A binder for the CdiI immunity protein domain-containing protein from Oxalobacteraceae faces a chemically mixed site. Its strands carry aromatic and aliphatic side chains among small polar ones, and the surrounding loops are dotted with carboxylates. The problem is where to offer hydrocarbon, where to offer hydrogen bonds, and where a charge repays the cost of shedding its water.

The target sequence is: MSDIESFQFFVYPAVDEGLALRLLGDLMGVLVESTDLLTERASAFAQVSCYSEGFEQGFLISWRRETAREIVQNEVLGQLSSLLKISALLEPSSESERWWLFNPNGLSEVNVRYLSDGIEVEAIE

The starting nanobody is: QVQLVESGGGLVQAGGSLRLSCAASGSLTSRNNLGWYRQAPGKQRELVAAIELRLKPKYADSVKGRFTLSRDNAKNTVYLQMNSLKPEDTAVYYCNVTRNLEYWGQGTQVTVSS

Modelled complex:
Amino acid sequence: MSDIESFQFFVYPAVDEGLALRLLGDLMGVLVESTDLLTERASAFAQVSCYSEGFEQGFLISWRRETAREIVQNEVLGQLSSLLKISALLEPSSESERWWLFNPNGLSEVNVRYLSDGIEVEAIE
Amino acid sequence: QVQLVESGGGLVQAGGSLRLSCAASGSLTSRNNLGWYRQAPGKQRELVAAIELRLKPKYADSVKGRFTLSRDNAKNTVYLQMNSLKPEDTAVYYCNVTRNLEYWGQGTQVTVSS
Repeated sequence: MSDIESFQFFVYPAVDEGLALRLLGDLMGVLVESTDLLTERASAFAQVSCYSEGFEQGFLISWRRETAREIVQNEVLGQLSSLLKISALLEPSSESERWWLFNPNGLSEVNVRYLSDGIEVEAIE
Repeated sequence: QVQLVESGGGLVQAGGSLRLSCAASGSLTSRNNLGWYRQAPGKQRELVAAIELRLKPKYADSVKGRFTLSRDNAKNTVYLQMNSLKPEDTAVYYCNVTRNLEYWGQGTQVTVSS
């Protein structure tokens, strides 16, 4: 079993990457750095991708299991959404087809659809 | 558990081509993120190409138009087709797969001679 855990979510609108990673680090209790995965510094690392449609950035965060306390993803994203005034999408680790949408005001379950270059919340109805 | 084995590296002249393969021994799904990274001596590891979930492949600017990431579902294998190779592409290339847990291969050396 891998000793590296990961955490993936998408945000809208795009945010300053440096600010987002510093806030994530504070919320997760570790130092988050862009790129350079698997360094010996016991940090969490982020891959940030940009999309031209729907949710404008994707974040893939990874860390060695022993370097971070238990991460409660819903709490982290709820706080990140509130602090940055953004929406975040999280695919649950289960095989559920519904995703979680975090807004500054709350959490809801949604369907998503894939666009040519991005992901968006599927319209209700 | 997923085990990843890269192959297809080697020595090639500038302007040449190579195809890297990453064979996964565990199950891969469209919910996995797939990536190729490289690390040259004295430099930090950098992303080369990635497929996140079901999204279209993304490429580093330095390789866009020259490299193509693809997948063979029947063989549970991911490929990186590298064309118009340059000496600055010389590096160890690593395959990466993630979903909740992150897995890496051991790497394959690519050397591009001038």

All structures and binding changes here are computed, the product of a model judging predicted interfaces, and none is measured. Residues are numbered sequentially along each chain, without an antibody numbering scheme. Each design is made from and compared with the reference, the best design so far, initially the starting nanobody.

The first design combines E52D in CDR2 with N100Y in CDR3, and predicted affinity falls sharply. In the reference, Glu52 hydrogen-bonds to the target's Gln47, Ser49 and Tyr51, while Asn100 pairs backbone to backbone with its Ser6. The variant has no reliable pose. Aspartate may be too short or tyrosine too bulky, but the two effects cannot be separated.

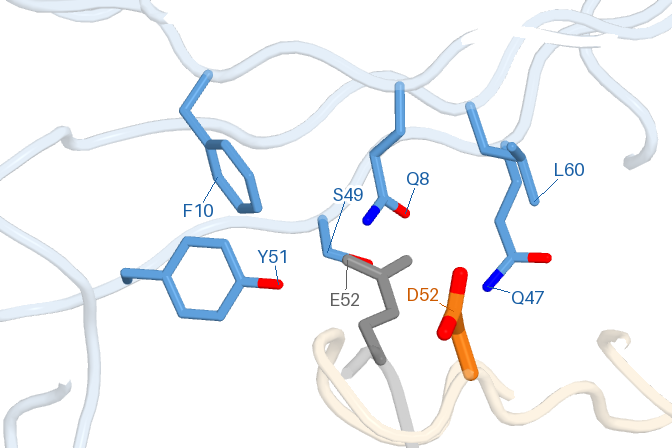
E52D near Gln47, Ser49 and Tyr51, with the old side chain in gray, the new one in orange and target residues in blue. Each close-up shows one of several predicted models, with close polar atoms joined by dashes; the text follows the consensus of the predictions, so the two can differ.

L53V with R54I, both in CDR2, is predicted to impair binding severely. Leu53 rests against the target's Gln8, Phe10, Trp99 and Tyr114, and Arg54 also lies on Tyr114. No dependable complex emerges, perhaps because shorter, β-branched side chains cannot cover this aromatic patch.

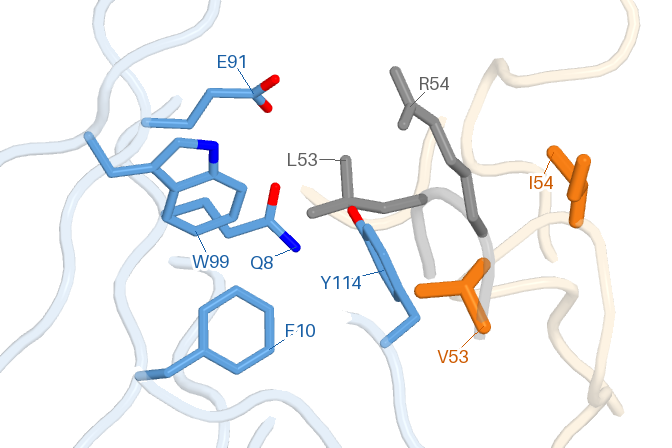
L53V and R54I, overlaid on the reference pose, near the target's Phe10, Trp99 and Tyr114.

K58R in CDR2 and R99W in CDR3 are together predicted to be strongly deleterious. Lys58 bonds to the target's Cys50 backbone, lies against Tyr51 and forms a salt bridge with Asp117; Arg99 forms another with Glu91. Tryptophan cannot supply that charge and arginine reshapes the other ion pair, either of which might explain why the pose becomes uncertain.

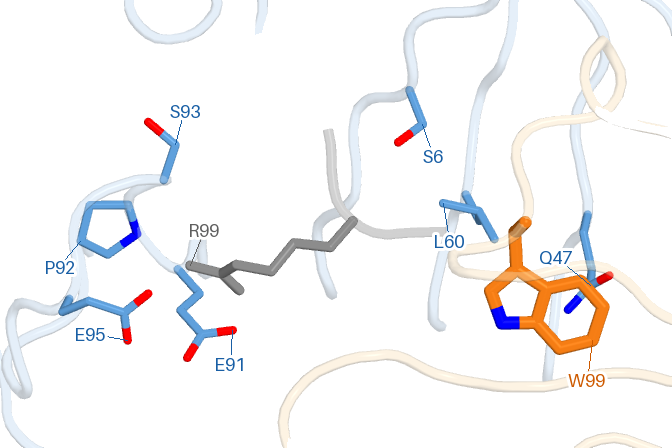
R99W, overlaid on the reference pose, near the target's Glu91 and Ser93.

With R31H in CDR1 and Y103H in CDR3, predicted affinity drops steeply. Arg31 pairs with the target's Glu91 and bonds to the backbone of Ser94 and Ser96, while Tyr103 touches Ser2. The variant cannot be placed with confidence. Histidine is shorter than either and mostly uncharged, so it may reproduce neither role.

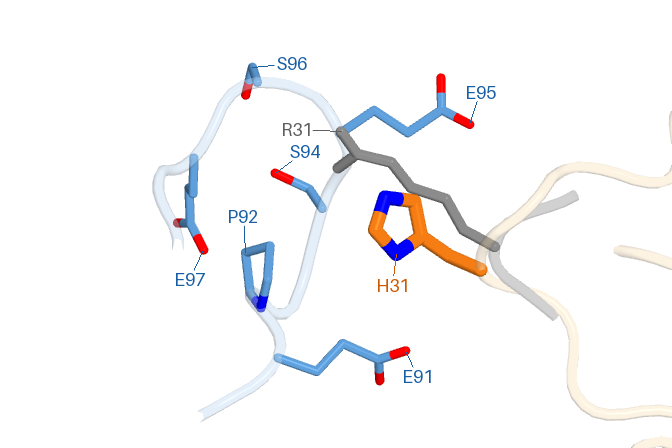
R31H near the target's Glu91, Ser94 and Ser96.

R99K and E102L, both in CDR3, are predicted to improve binding. Lys99 keeps the salt bridge to the target's Glu91 and adds a backbone hydrogen bond to Ser6, though the bond to Ser93 goes. Leu102 gives up glutamate's bonds to Ser2 and Ser62 but retains the backbone pairing and packing with Ile4. Hydrocarbon plausibly suits that neighbor better than a carboxylate, although neither mutation is tested alone. This design becomes the reference.

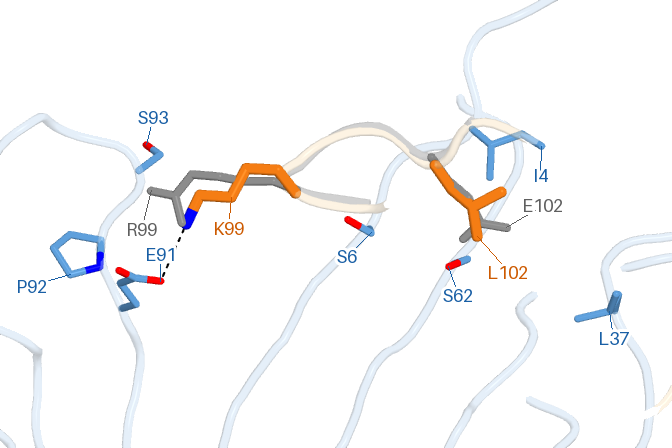
R99K and E102L near the target's Ile4, Ser6, Ser62 and Glu91.

Combining N33D in CDR1 with L101Y in CDR3 is predicted to be highly deleterious. Asn33 hydrogen-bonds to the target's Gln8 and sits on Leu60, while Leu101 lies along Asp3 and Glu5. No trustworthy pose remains. A charge beside Leu60 could be costly to desolvate, though the tyrosine may also contribute.

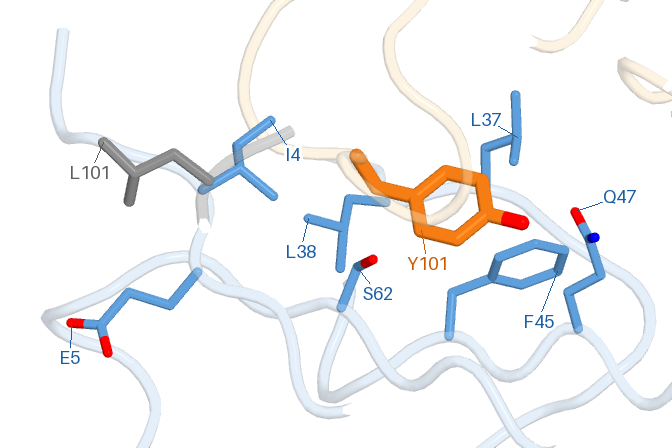
L101Y, overlaid on the reference pose, near the target's Ile4, Glu5 and Phe45.

Predicted affinity rises with E52L and R54K. Leu52 forfeits the hydrogen bonds to the target's Gln47, Ser49 and Tyr51 and only grazes the surface, while Lys54 lies on Tyr114 as arginine did. The contacts alone do not explain the gain. Possibly the glutamate's bonds never repaid the partial burial of its charge. Both mutations pass into the new reference.

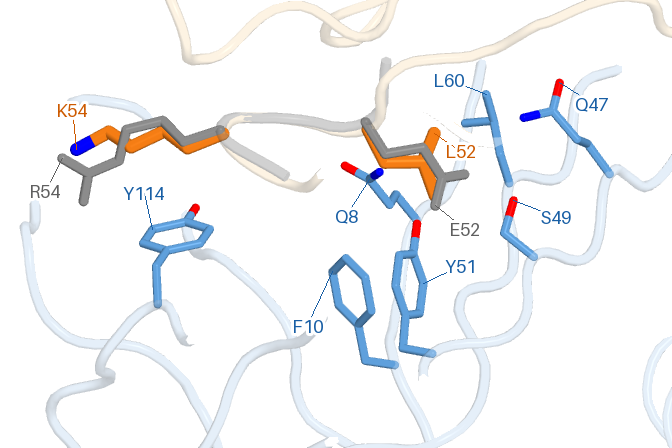
E52L and R54K near the target's Gln47, Ser49, Tyr51 and Tyr114.

R31K with L102F is predicted to impair binding greatly. Arg31 by now only brushes the target, and Lys31 finds no lasting partner. Phe102 touches more of the target, adding Phe45, Trp63 and Arg64, but loses the backbone pairing with Ile4, and Asn100 loses a bond to Ser6. The ring may be prying CDR3 away from the target strand.

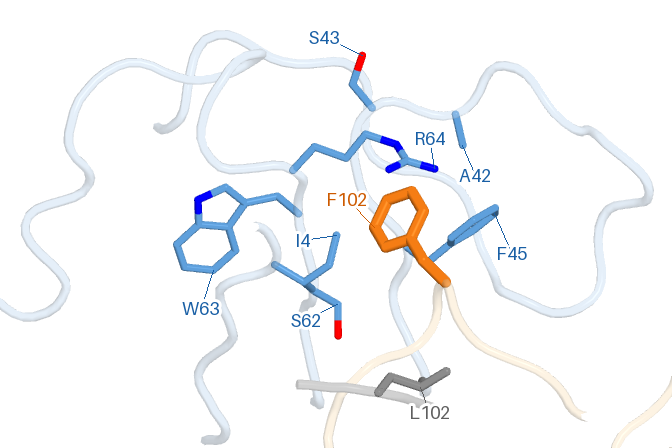
L102F, with the old binder overlaid on the new pose, near the target's Ile4, Phe45, Ser62 and Trp63.

For L55W in CDR2 and N100L, predicted affinity falls far below the reference. Leu55 nestles among the target's Phe10, Tyr51, Tyr114 and Gly118, a space that may be too small for an indole. Leucine at 100 meanwhile removes a polar side chain next to the Ser6 pairing. Without a credible pose, the cause stays open.

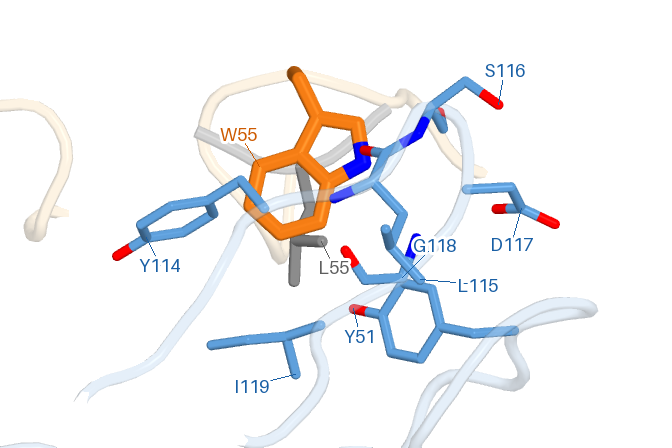
L55W near the target's Tyr51, Tyr114 and Gly118.

R31Y with L101F is predicted to be beneficial. Tyr31 makes no persistent contact, whereas Phe101 lies against the target's Ser2 and Glu5 in place of Asp3 and Glu5. Elsewhere, binder Asn32 gains a hydrogen bond to Glu91, and Asn100 trades one of its Ser6 bonds for bonding and packing with Ser93. The gain may come from the broader ring at 101 or from these loop adjustments. The pair is carried forward as the reference.

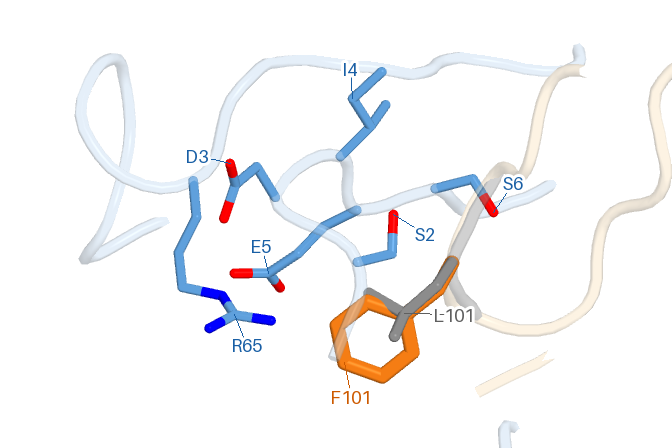
L101F near the target's Ser2, Asp3 and Glu5.

N100G and F101R are predicted to impair binding. Gly100 keeps the backbone pairing with the target's Ser6 but loses both contacts with Ser93. Arg101 exchanges the ring's packing for a salt bridge with Asp3, which also brings it close to Arg65. Repulsion and lost packing may together outweigh the new ion pair.

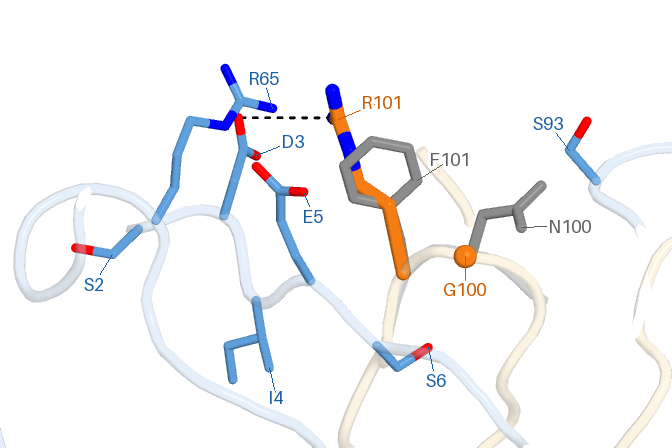
N100G and F101R near the target's Asp3, Ser6, Arg65 and Ser93.

L52Q with K54R is predicted to be neutral, and the reference stands. Gln52 hydrogen-bonds to the target's Gln8, Ser49 and Tyr51, and Arg54 keeps the contact with Tyr114. New polar bonds may simply replace bonds to water. Since this design differs from the Glu52 designs in charge at 52 yet shares their Arg54, it hints that removing that charge underlies the earlier gain.

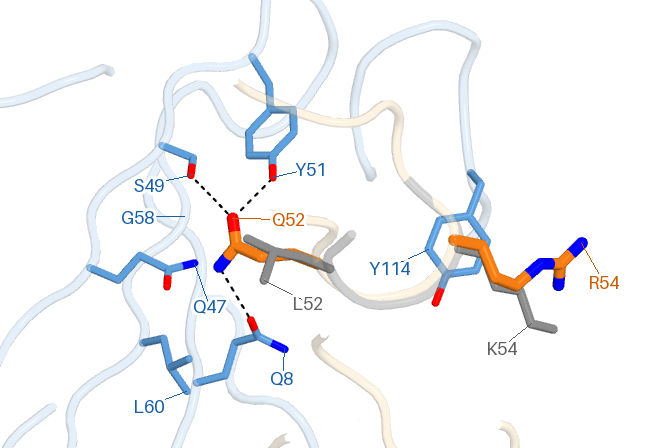
L52Q and K54R near the target's Gln8, Ser49, Tyr51 and Tyr114.

A large fall in predicted affinity follows K56R in CDR2 and L102A. Lys56 lies against the target's Asp117, and Leu102 against Ile4. The variant's position is unresolved. Arginine preserves the charge, so the packing lost with alanine is the likelier, though unproven, cause.

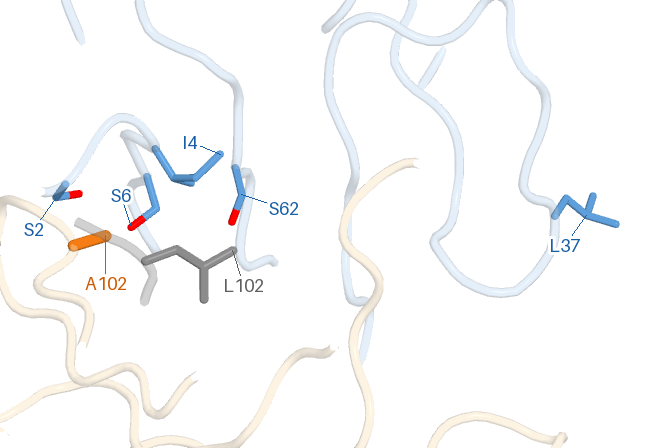
L102A near the target's Ile4, Leu37 and Ser62.

L53R and L102I are predicted to be severely deleterious. The first mutation brings a charge to the target's Phe10, Trp99 and Tyr114; the second puts a branch next to the backbone that pairs with Ile4. Either could account for the absence of a convincing pose.

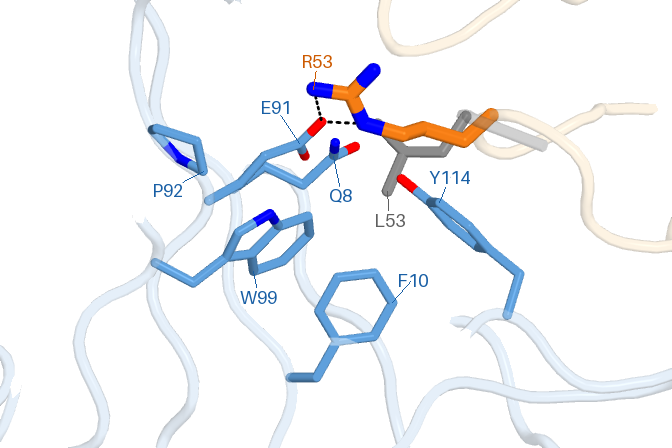
L53R near the target's Phe10, Glu91, Trp99 and Tyr114.

Predicted affinity plunges with L53G and N100G. The side chains that meet the target's aromatic patch and Ser93 both vanish, and no firm pose is found. Gly100 is compatible with a pose alongside Arg101, which points toward the loss of Leu53 as the larger problem.

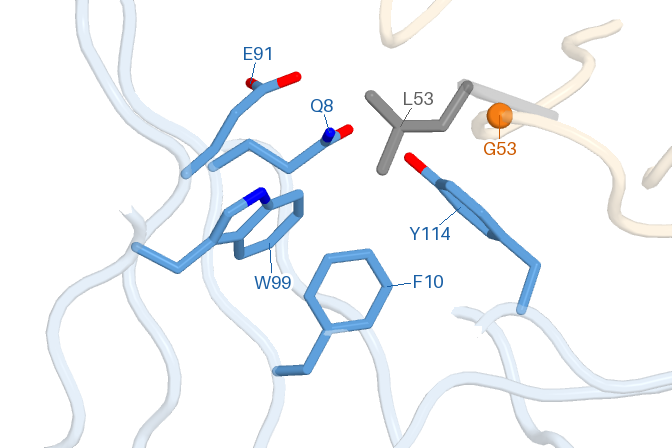
L53G near the target's Gln8, Phe10, Trp99 and Tyr114.

L55I with N100Y is predicted to impair binding heavily. Isoleucine changes the shape offered to the target's Phe10, Tyr51 and Tyr114, and tyrosine replaces the amide that meets Ser93. Both designs containing Tyr100 lack a reliable pose, suggesting crowding there, although each carries a second mutation.

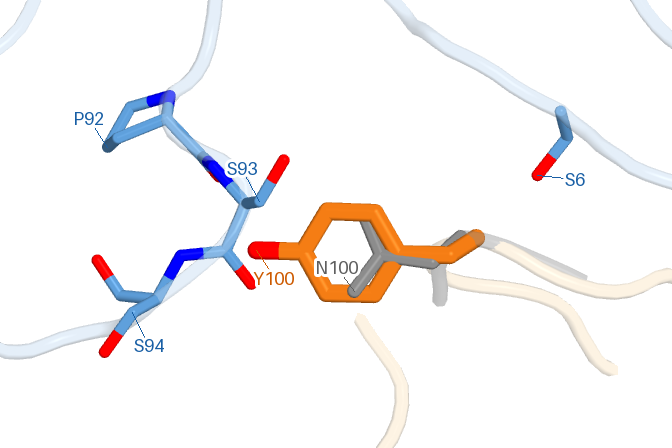
N100Y, overlaid on the reference pose, near the target's Ser6, Pro92 and Ser93.

The best design overall carries R31Y, E52L, R54K, R99K, L101F and E102L. Its interface is modelled with confidence, and its predicted affinity is far above that of the start.

Its sequence is: QVQLVESGGGLVQAGGSLRLSCAASGSLTSYNNLGWYRQAPGKQRELVAAILLKLKPKYADSVKGRFTLSRDNAKNTVYLQMNSLKPEDTAVYYCNVTKNFLYWGQGTQVTVSS

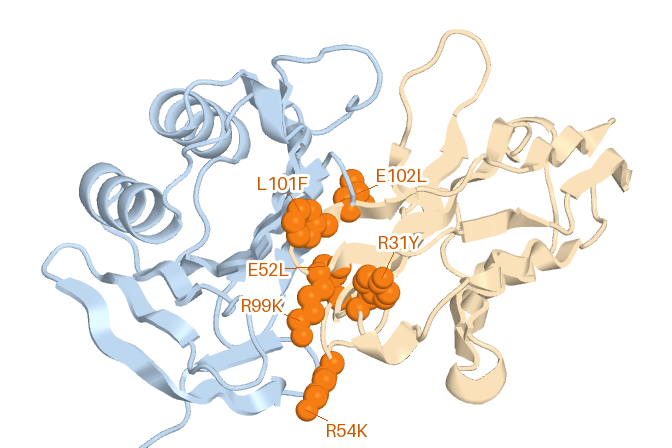
The final complex, with the target in pale blue, the binder in pale orange and the mutated side chains as orange spheres.

The predictions favor a binder with two anchors, though paired mutations leave individual preferences tentative. In CDR2, leucines at 53 and 55 cover the target's Phe10, Tyr51, Trp99 and Tyr114, supported by a long basic residue at 54 and by Lys58, which pairs with Asp117. Position 52 does best uncharged, as leucine or glutamine. In CDR3, the backbone at 100 and 102 pairs with the target's Ser6 and Ile4, with asparagine favored at 100, phenylalanine at 101 and leucine at 102. Binder Asn32, Asn33 and Tyr37 add hydrogen bonds to Glu91, Gln8 and Gln47.

The predictions disfavor resizing or rebranching the leucines at 53, 55 and 102, adding bulk at 100, and placing a positive charge near the target's Arg65. Extra contacts appear to be of little value when they disturb the backbone pairing.